The target was the molybdopterin synthase sulfur carrier subunit from Enterobacterales.

Target sequence: MVKVSLPRQFMSYTDLIGDFESQGTTIQSVLGELVDTYPFLKVQLYNNDRALRNFVNLFVNEQMEVNLSASIPSCSRIKIIVAVAGG

Starting binder sequence: SLRDEKKAVLRYLLGASRAVEKEFDEDTSESVIRQFYDNFFDNQVGELKKKGIGSPETVESVVEEVKERIKKIEATPQSINNAILELYREA

The two are predicted to dock like this:
Amino acid sequence: MVKVSLPRQFMSYTDLIGDFESQGTTIQSVLGELVDTYPFLKVQLYNNDRALRNFVNLFVNEQMEVNLSASIPSCSRIKIIVAVAGG
Amino acid sequence: SLRDEKKAVLRYLLGASRAVEKEFDEDTSESVIRQFYDNFFDNQVGELKKKGIGSPETVESVVEEVKERIKKIEATPQSINNAILELYREA
């Protein structure tokens, strides 16, 4: 069971009160379950090339991760931080 | 002048850093904050160069100076913003 902590601005697209829970074993599969459950998050997380948007930052067990194929141990926690620089 | 370039770079960095301050909750650890900002400031080197704010040498030097200052403090969004502001005032 992997728990995903969503940024506040994503929570409005969900019916979640707390963390999202997933049975996925890679970052890519966990995010896939998330998007399958809440389709409006797809455009928030991904560019048109199926890559994460550059302002989406993922932390797995408090380590920044950029490789979506990375394996995730059971009972891991993913934190998503979305930060758009002012312009 | 080099002083004016440094101030322009720091002003940009302060604005960018303030814009992201609101994305952290109270549960965000110092370790996550440090990793986020280290990556964030590295990304700002490219953005500053694209926008032509400061010479490439000044941009790289100032960003490194900001990162070095941050190593010496407890890392919170607020303390990081203050560190950038202090560097701006010192320039």
């Amino acid at each position: 069971m992997v728990k995903v902590s969503l940024p506040r601005q994503f929570m409005s697209y969900t019916d979640l009160i707390g963390d999202f829970e997933s049975q996925g074993t890679t970052i890519q599969s966990v995010l896939g379950e998330l998007v399958d459950t809440y389709p409006f998050l797809k455009v928030q997380l991904y560019n048109n090339d199926r890559a994460l948007r550059n302002f989406v930052n993922l932390f797995v067990n408090e380590q920044m991760e950029v490789n979506l194929s990375a394996s995730i141990p059971s009972c891991s926690r993913i934190k998503i931080i979305v930060a758009v620089a002012g312009g | 002048s080099l002083r004016d370039e440094k101030k322009a770079v720091l002003r940009y960095l302060l604005g960018a850093s303030r814009a992201v301050e609101k994305e952290f909750d109270e549960d965000t650890s110092e370790s996550v904050i440090r990793q986020f900002y280290d990556n964030f400031f590295d990304n700002q080197v490219g953005e500053l160069k694209k926008k032509g704010i400061g010479s490439p040498e000044t941009v790289e030097s100032v960003v490194e100076e900001v990162k070095e200052r941050i190593k010496k403090i407890e890392a919170t969004p607020q303390s990081i913003n203050n560190a950038i502001l202090e560097l701006y005032r010192e320039a």

All structures and binding outcomes described here came from computational prediction, and none was measured in an experiment.

The first design carried T28E, in the loop between the binder's first and second helices, and ranked about level with the starting design. Thr28 had packed against the target's Lys79, and glutamate kept that contact while adding a salt bridge. The binder's Asp25 already paired with this lysine, so another acid may have had little to offer. The starting sequence remained the working design.

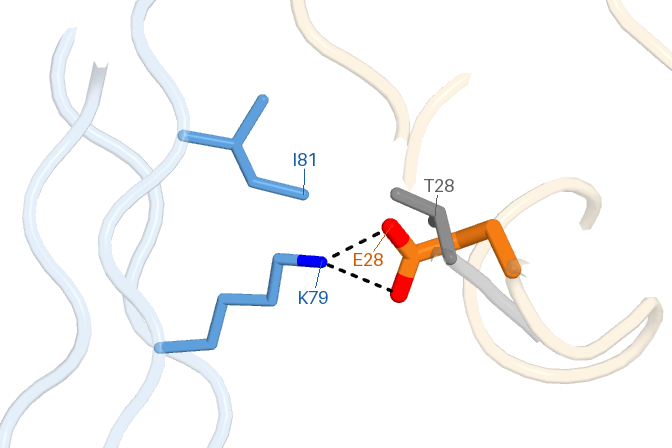
T28E beside the target's Lys79 and Ile81, with the old side chain in gray, the new one in orange and target residues in blue. Only one of the repeated predictions is pictured each time, with dashes for its possible hydrogen bonds; some don't hold up in repeat predictions, and the text doesn't count them.

With V32R, in the second helix, the design came out far behind in the prediction and was dropped. Val32 had rested against the target's Phe59 and Glu62, whereas the arginine variant could not be placed on the target with confidence. Although arginine could in principle pair with Glu62, a long, charged side chain was probably a poor substitute for a compact, nonpolar one beside the aromatic ring.

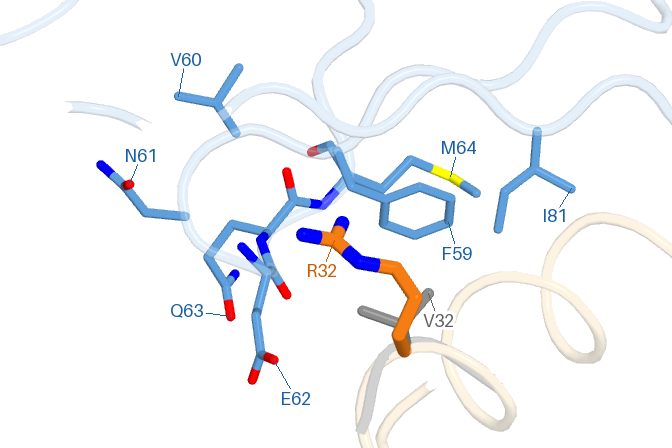
V32R laid onto the earlier design's pose, with the target's Phe59 through Met64 and Ile81.

A16E, in the first helix, left the ranking essentially unchanged. Ala16 had no consistent contact with the target, and glutamate only grazed the target's Ala85. That stretch of alanine and glycine offered no positive side chain for an acid to pair with, which may explain the indifference. Alanine was retained.

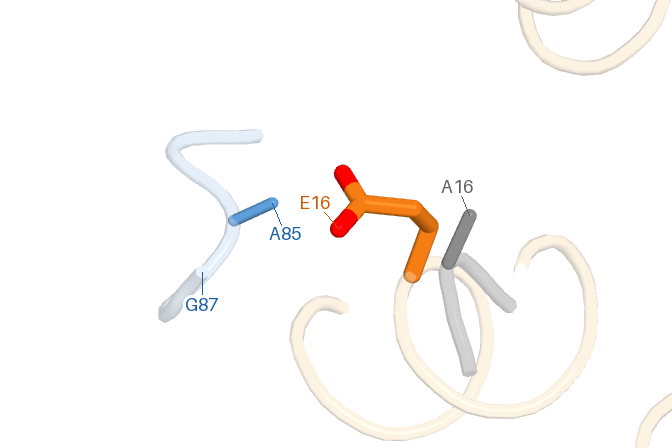
A16E near the target's Ala85 and Gly87.

The loop edit S29L ranked far worse than the working design and was discarded. Ser29 had formed a hydrogen bond with the target's Glu62, and with leucine the prediction gave no reliable arrangement of the complex. Leucine has no side-chain donor, so the likely cost was exchanging a small hydroxyl partner for nonpolar bulk next to a carboxylate.

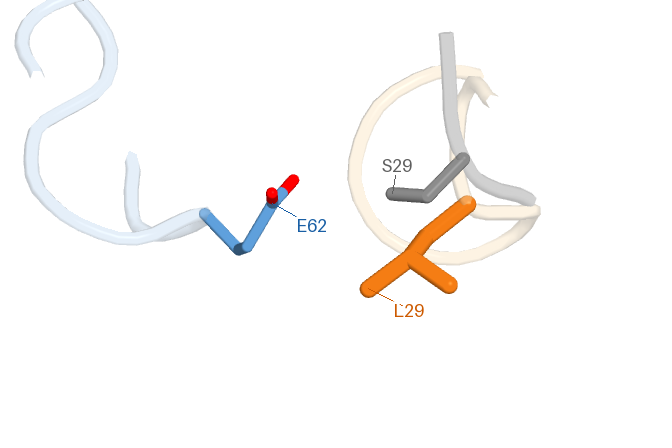
S29L and the target's Glu62.

E23L, in the first helix, came out neither ahead nor behind. Glu23 had hydrogen-bonded to the target's Gln9 and packed against Val82. Leucine gave up the hydrogen bond and lay along the target's Ile81, Val82 and Ala83, while the binder's Val20 lost its contact with Ala83. The added nonpolar packing may simply have balanced those losses, and the edit was not kept.

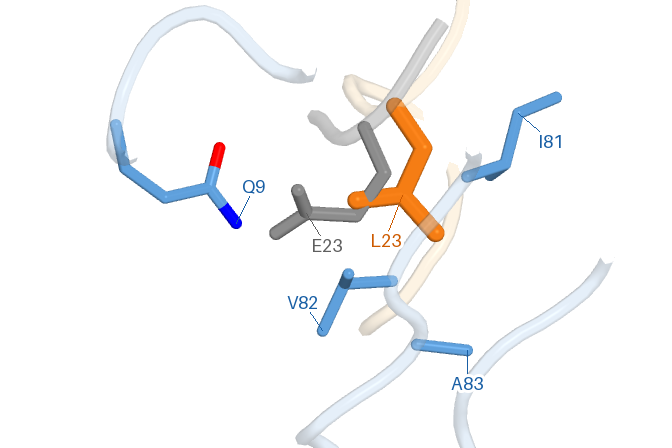
E23L with the target's Gln9, Ile81, Val82 and Ala83.

At the same position, E23H also ranked about the same as the working design. In place of glutamate's bond to Gln9, histidine hydrogen-bonded to the backbone of the target's Val82 and packed against Val82 and Ala83. Elsewhere the binder's Val20 gained contact with Ala85, but its Phe36 lost contact with Ile81. The target's backbone was evidently within reach of a polar group here, though accommodating the ring may have offset the benefit. Glutamate stayed for the next design.

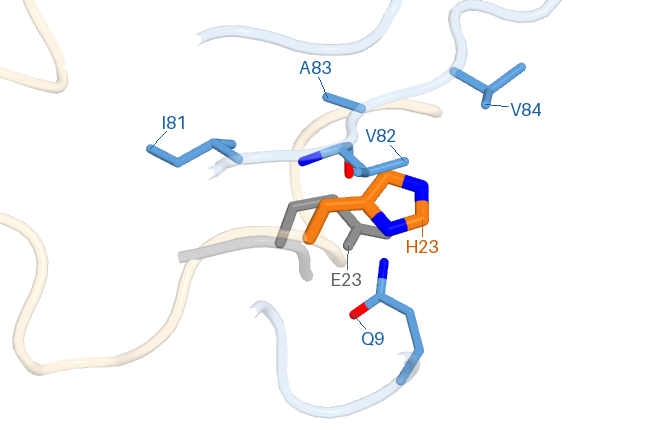
E23H with the target's Gln9 and Ile81 through Val84.

The design with V32L, in the second helix, ranked worse and was set aside. Valine's packing against the target's Phe59 and Glu62 gave way to a complex whose arrangement was uncertain. Leucine is nonpolar like valine, but it is longer and branches farther from the backbone. Together with the arginine result, this suggested a site with little spare room, where hydrophobicity alone was not enough.

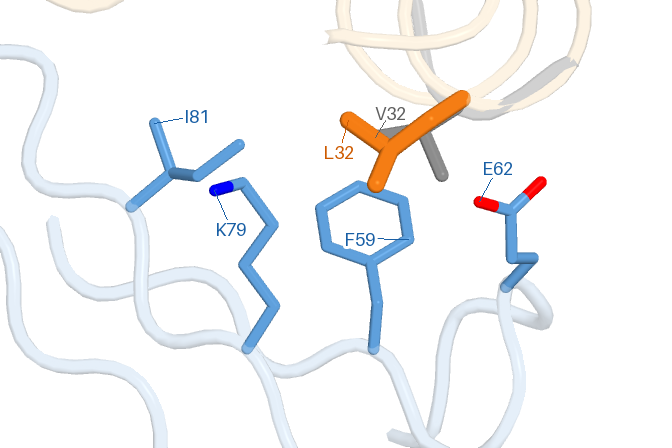
V32L among the target's Phe59, Glu62, Lys79 and Ile81.

S29K put the design behind in the prediction, so serine was retained in the loop. Lysine packed against the target's Glu62 but did not replace serine's hydrogen bond or form a salt bridge, despite the opposite charges. The binder's Asp25 also lost its salt bridge to Lys79. Lysine was probably too long to present its amine where the serine hydroxyl had been.

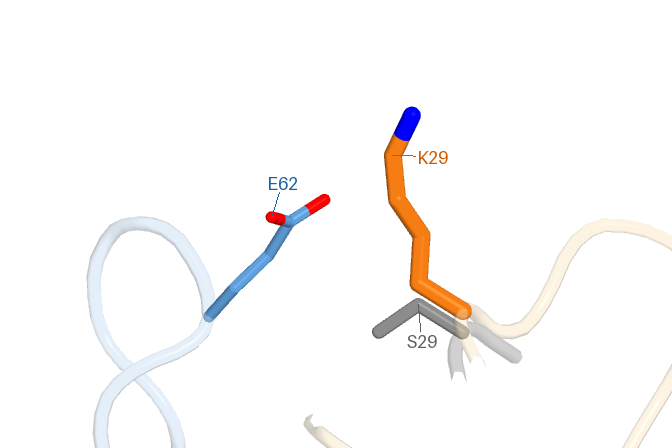
S29K next to the target's Glu62.

Farther along the second helix, N39Y ranked worse than the working design and was not adopted. Both asparagine and tyrosine packed against the target's Met64, so the contacts did not explain the decline. Aromatic rings often sit well against methionine, but this larger side chain gained no new partner.

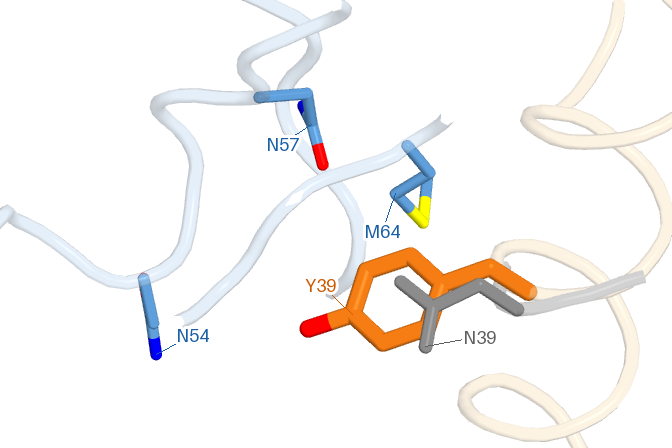
N39Y with the target's Asn54, Asn57 and Met64.

D25W, in the binder's loop, came out behind in the prediction. Asp25 had formed a salt bridge with the target's Lys79, while tryptophan packed against Arg8 instead. An indole can lie favorably against arginine, but here that apparently did not make up for the lost charge pair or the strain of fitting a large ring into the loop. The working design kept its aspartate.

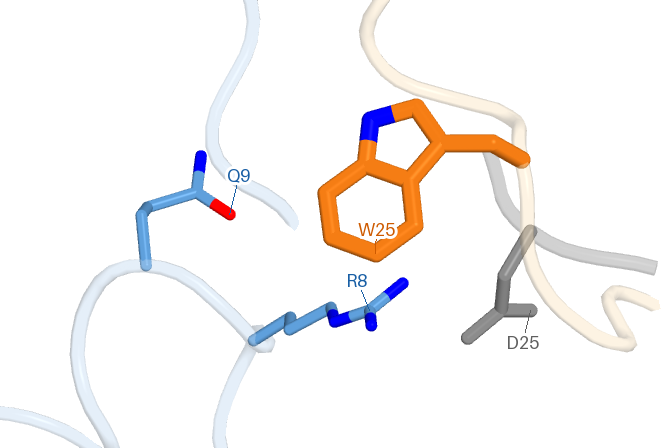
D25W with the target's Arg8 and Gln9, showing the old binder laid onto the new pose.

The design carrying S29N ranked worse and was dropped. Asparagine touched the target's Glu62 without reproducing serine's hydrogen bond, and the salt bridge between the binder's Asp25 and the target's Lys79 disappeared. Asparagine is a capable donor, so polarity alone did not suffice. With leucine and lysine also behind, this loop position seemed to depend on serine's short reach and the placement of its hydroxyl.

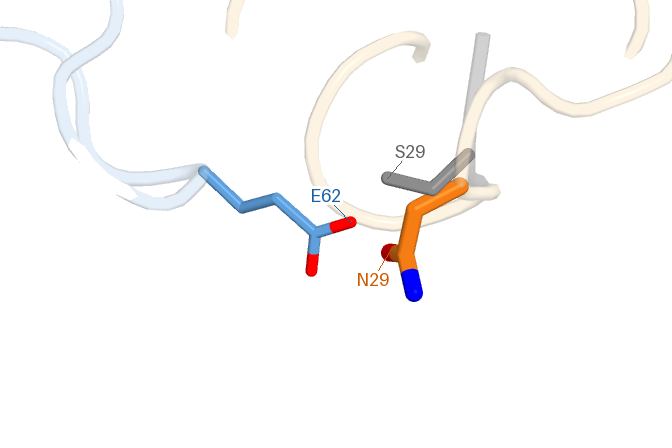
S29N alongside the target's Glu62.

V20N, in the first helix, came out ahead in the prediction and became the working design. Val20 had packed against the target's Ala83. Asparagine kept that contact, added packing against Val84 and hydrogen-bonded to the Val84 backbone. Around it, the binder's Ala16 met Gly86, Glu23 shifted from Val82 to Val84, and Asp27 formed a salt bridge with Lys79. A short amide can satisfy exposed backbone groups as valine cannot, and it plausibly helped hold the target's C-terminal tail against the helix.

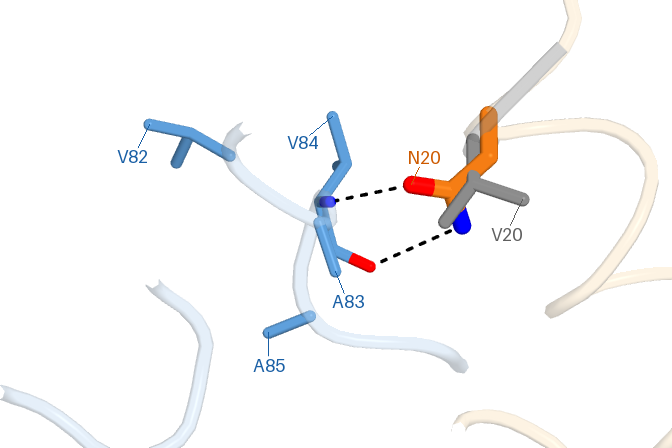
V20N with the target's Val82, Ala83, Val84 and Ala85.

Added to this new working design, A19V ranked worse and was not carried forward. Ala19, in the first helix, now packed against the target's Val84, and valine did the same. However, the binder's Tyr12 lost contact with Gly87, and its Glu23 lost contact with Val84. The branched side chain may have nudged the tail away from the helix, where alanine's methyl group had allowed a close approach.

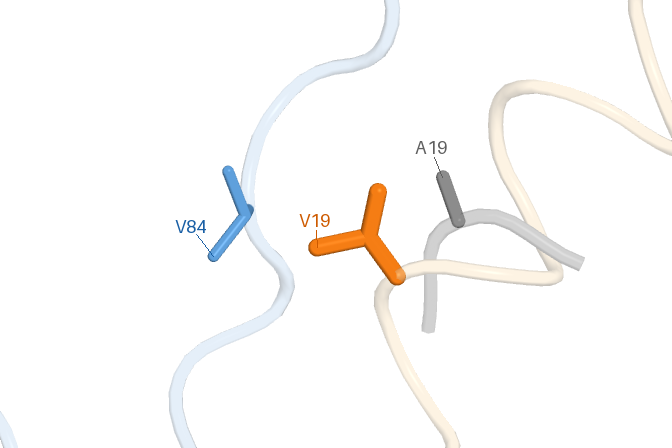
A19V against the target's Val84.

Y12F, earlier in the first helix, made no appreciable difference to the ranking. Tyr12 had touched the target's terminal Gly87, while phenylalanine, lacking the hydroxyl, made no lasting contact. This touch at the tip of the tail therefore seemed to contribute little. Tyrosine stayed in the working design.

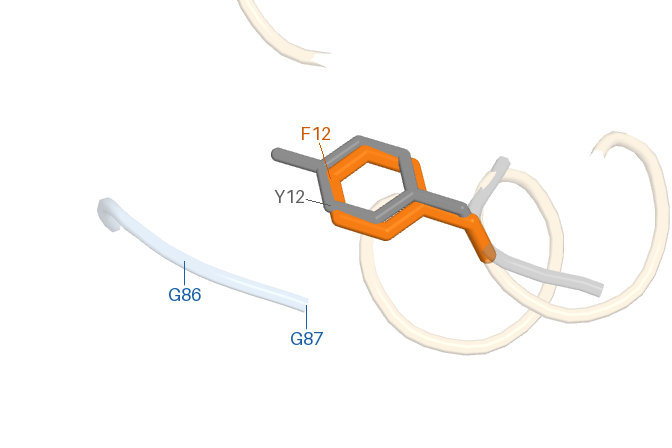
Y12F near the target's Gly86 and Gly87.

With E26P, the design came out about even with the working design and was not kept. Neither glutamate nor proline at this loop position contacted the target consistently, although the neighboring Asp27 lost its salt bridge to the target's Lys79. The loop appeared to tolerate proline's restricted backbone, and that salt bridge appeared dispensable.

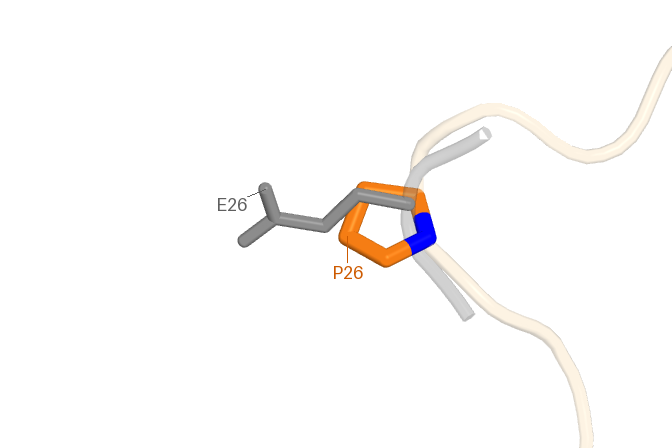
E26P in the binder, with no target residue close enough to be drawn.

F36I, in the second helix, ranked far worse and was discarded. Phe36 had packed against the target's Asn57, Ile81 and Ala83, and with isoleucine no dependable placement of the binder emerged. The broad, flat ring had bridged the target's strand at Asn57 and the stretch leading into its tail. A shorter, branched side chain probably could not fill that space, even though it was also hydrophobic.

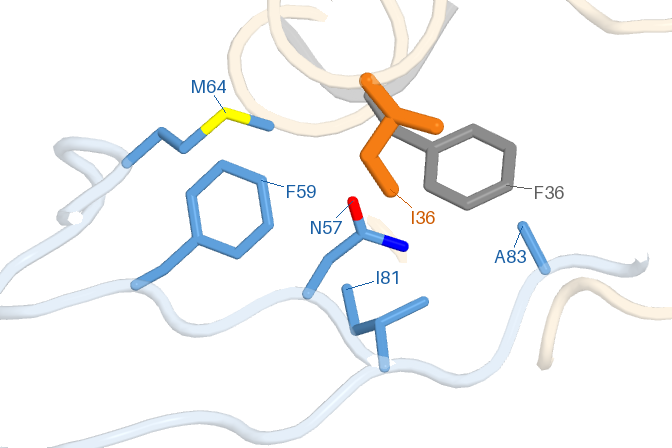
F36I among the target's Asn57, Phe59, Met64, Ile81 and Ala83.

The design with E23N came out ahead in the prediction and became the working design, now carrying V20N+E23N. Glu23, in the first helix, had been packing against the target's Val84. Asparagine instead packed against Ile81 and hydrogen-bonded to the backbone of Val82, while the binder's Asp25 and Asp27 both lost their salt bridges to Lys79. Histidine had reached the same backbone without a gain, so the bond alone was not a full explanation. The smaller amide may have fitted better, or Asn20 may have helped, since histidine and leucine were tried only alongside Val20.

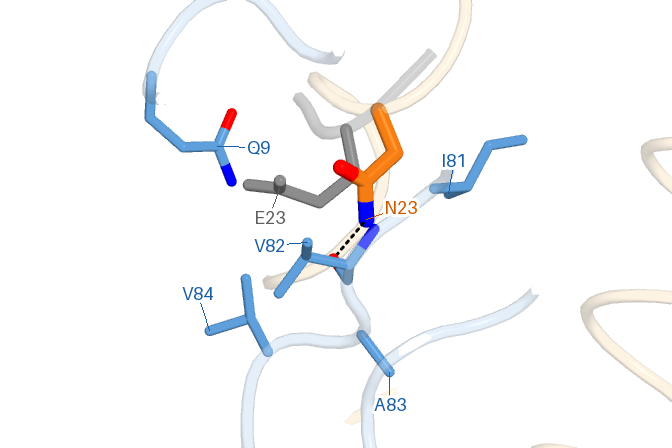
E23N with the target's Gln9 and Ile81 through Val84.

F40S, in the second helix, left the design behind in the prediction, and phenylalanine was retained. Phe40 had packed against the target's Ala83, whereas serine made no steady contact. The binder's Asn20 picked up contact with Ala83, but its Ala16 lost Gly86. Removing the ring likely took away a nonpolar support for the tail and may also have loosened the binder's own packing.

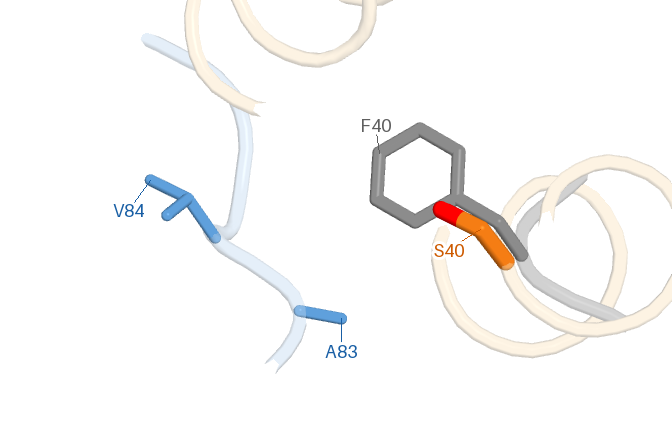
F40S near the target's Ala83 and Val84.

Q35L, also in the second helix, ranked worse than the working design and was not kept. Gln35 had packed against the target's Phe59 and hydrogen-bonded to the backbone at Glu62 and Met64. Leucine preserved only the Phe59 contact. Glutamine seemed to suit the site because its carbon chain could lie against the ring while its amide engaged the target's loop.

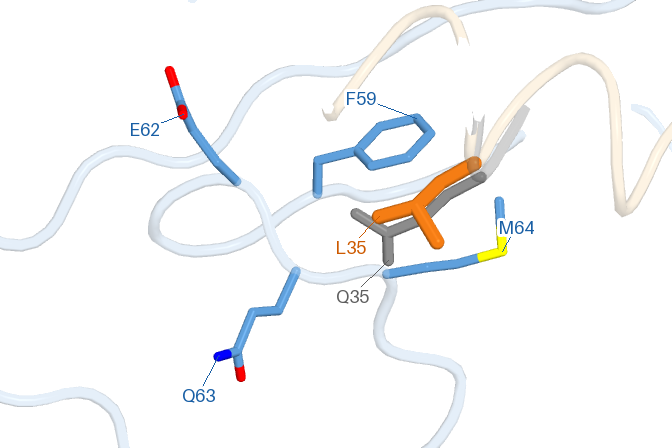
Q35L with the target's Phe59, Glu62, Gln63 and Met64.

The best design overall was V20N+E23N, which ranked far better than the starting design and had a confidently predicted interface.

Final binder sequence: SLRDEKKAVLRYLLGASRANEKNFDEDTSESVIRQFYDNFFDNQVGELKKKGIGSPETVESVVEEVKERIKKIEATPQSINNAILELYREA

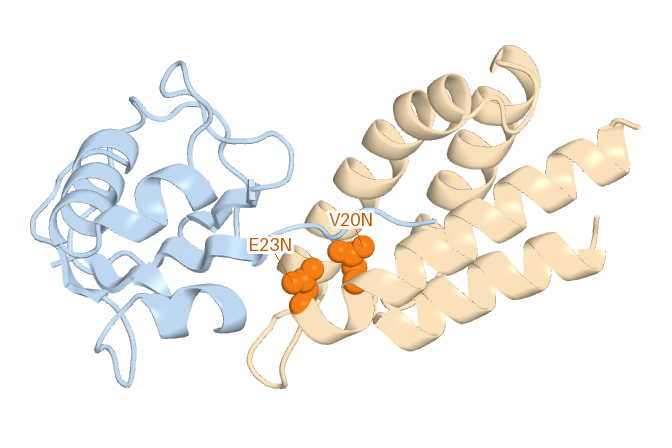
The whole final complex, with the target in pale blue, the binder in pale orange and the side chains that differ from the start as orange spheres.

Against this target, the predictions favored closely fitted nonpolar side chains surrounded by polar groups that reached the target's backbone. On the binder's second helix, that meant a compact valine at position 32 against the target's Phe59 and Glu62, a phenylalanine at 36 across Asn57, Ile81 and Ala83, and another at 40 against Ala83. Gln35 supplied an amide for the backbone at Glu62 and Met64. Asn39, preferred over tyrosine, packed against Met64 and hydrogen-bonded to Asn57 in the final model. In the binder's loop, the small hydroxyl of Ser29 suited Glu62, and Phe24, which was never edited, rested on Ile81.

Along the first helix, the predictions favored short amides at positions 20 and 23, bonding to the backbone of the target's Val84 and Val82 respectively, with a small alanine at 19 beside Val84. The binder's positions 12, 16, 26 and 28 tolerated the edits tried, and salt bridges to the target's Lys79 were not needed for the best ranking. The predictions argued against larger side chains at binder positions 19, 25, 29, 32 and 39, against giving up the aromatic rings at 36 and 40, and against replacing the hydrogen-bonding groups at 29 and 35 with nonpolar ones.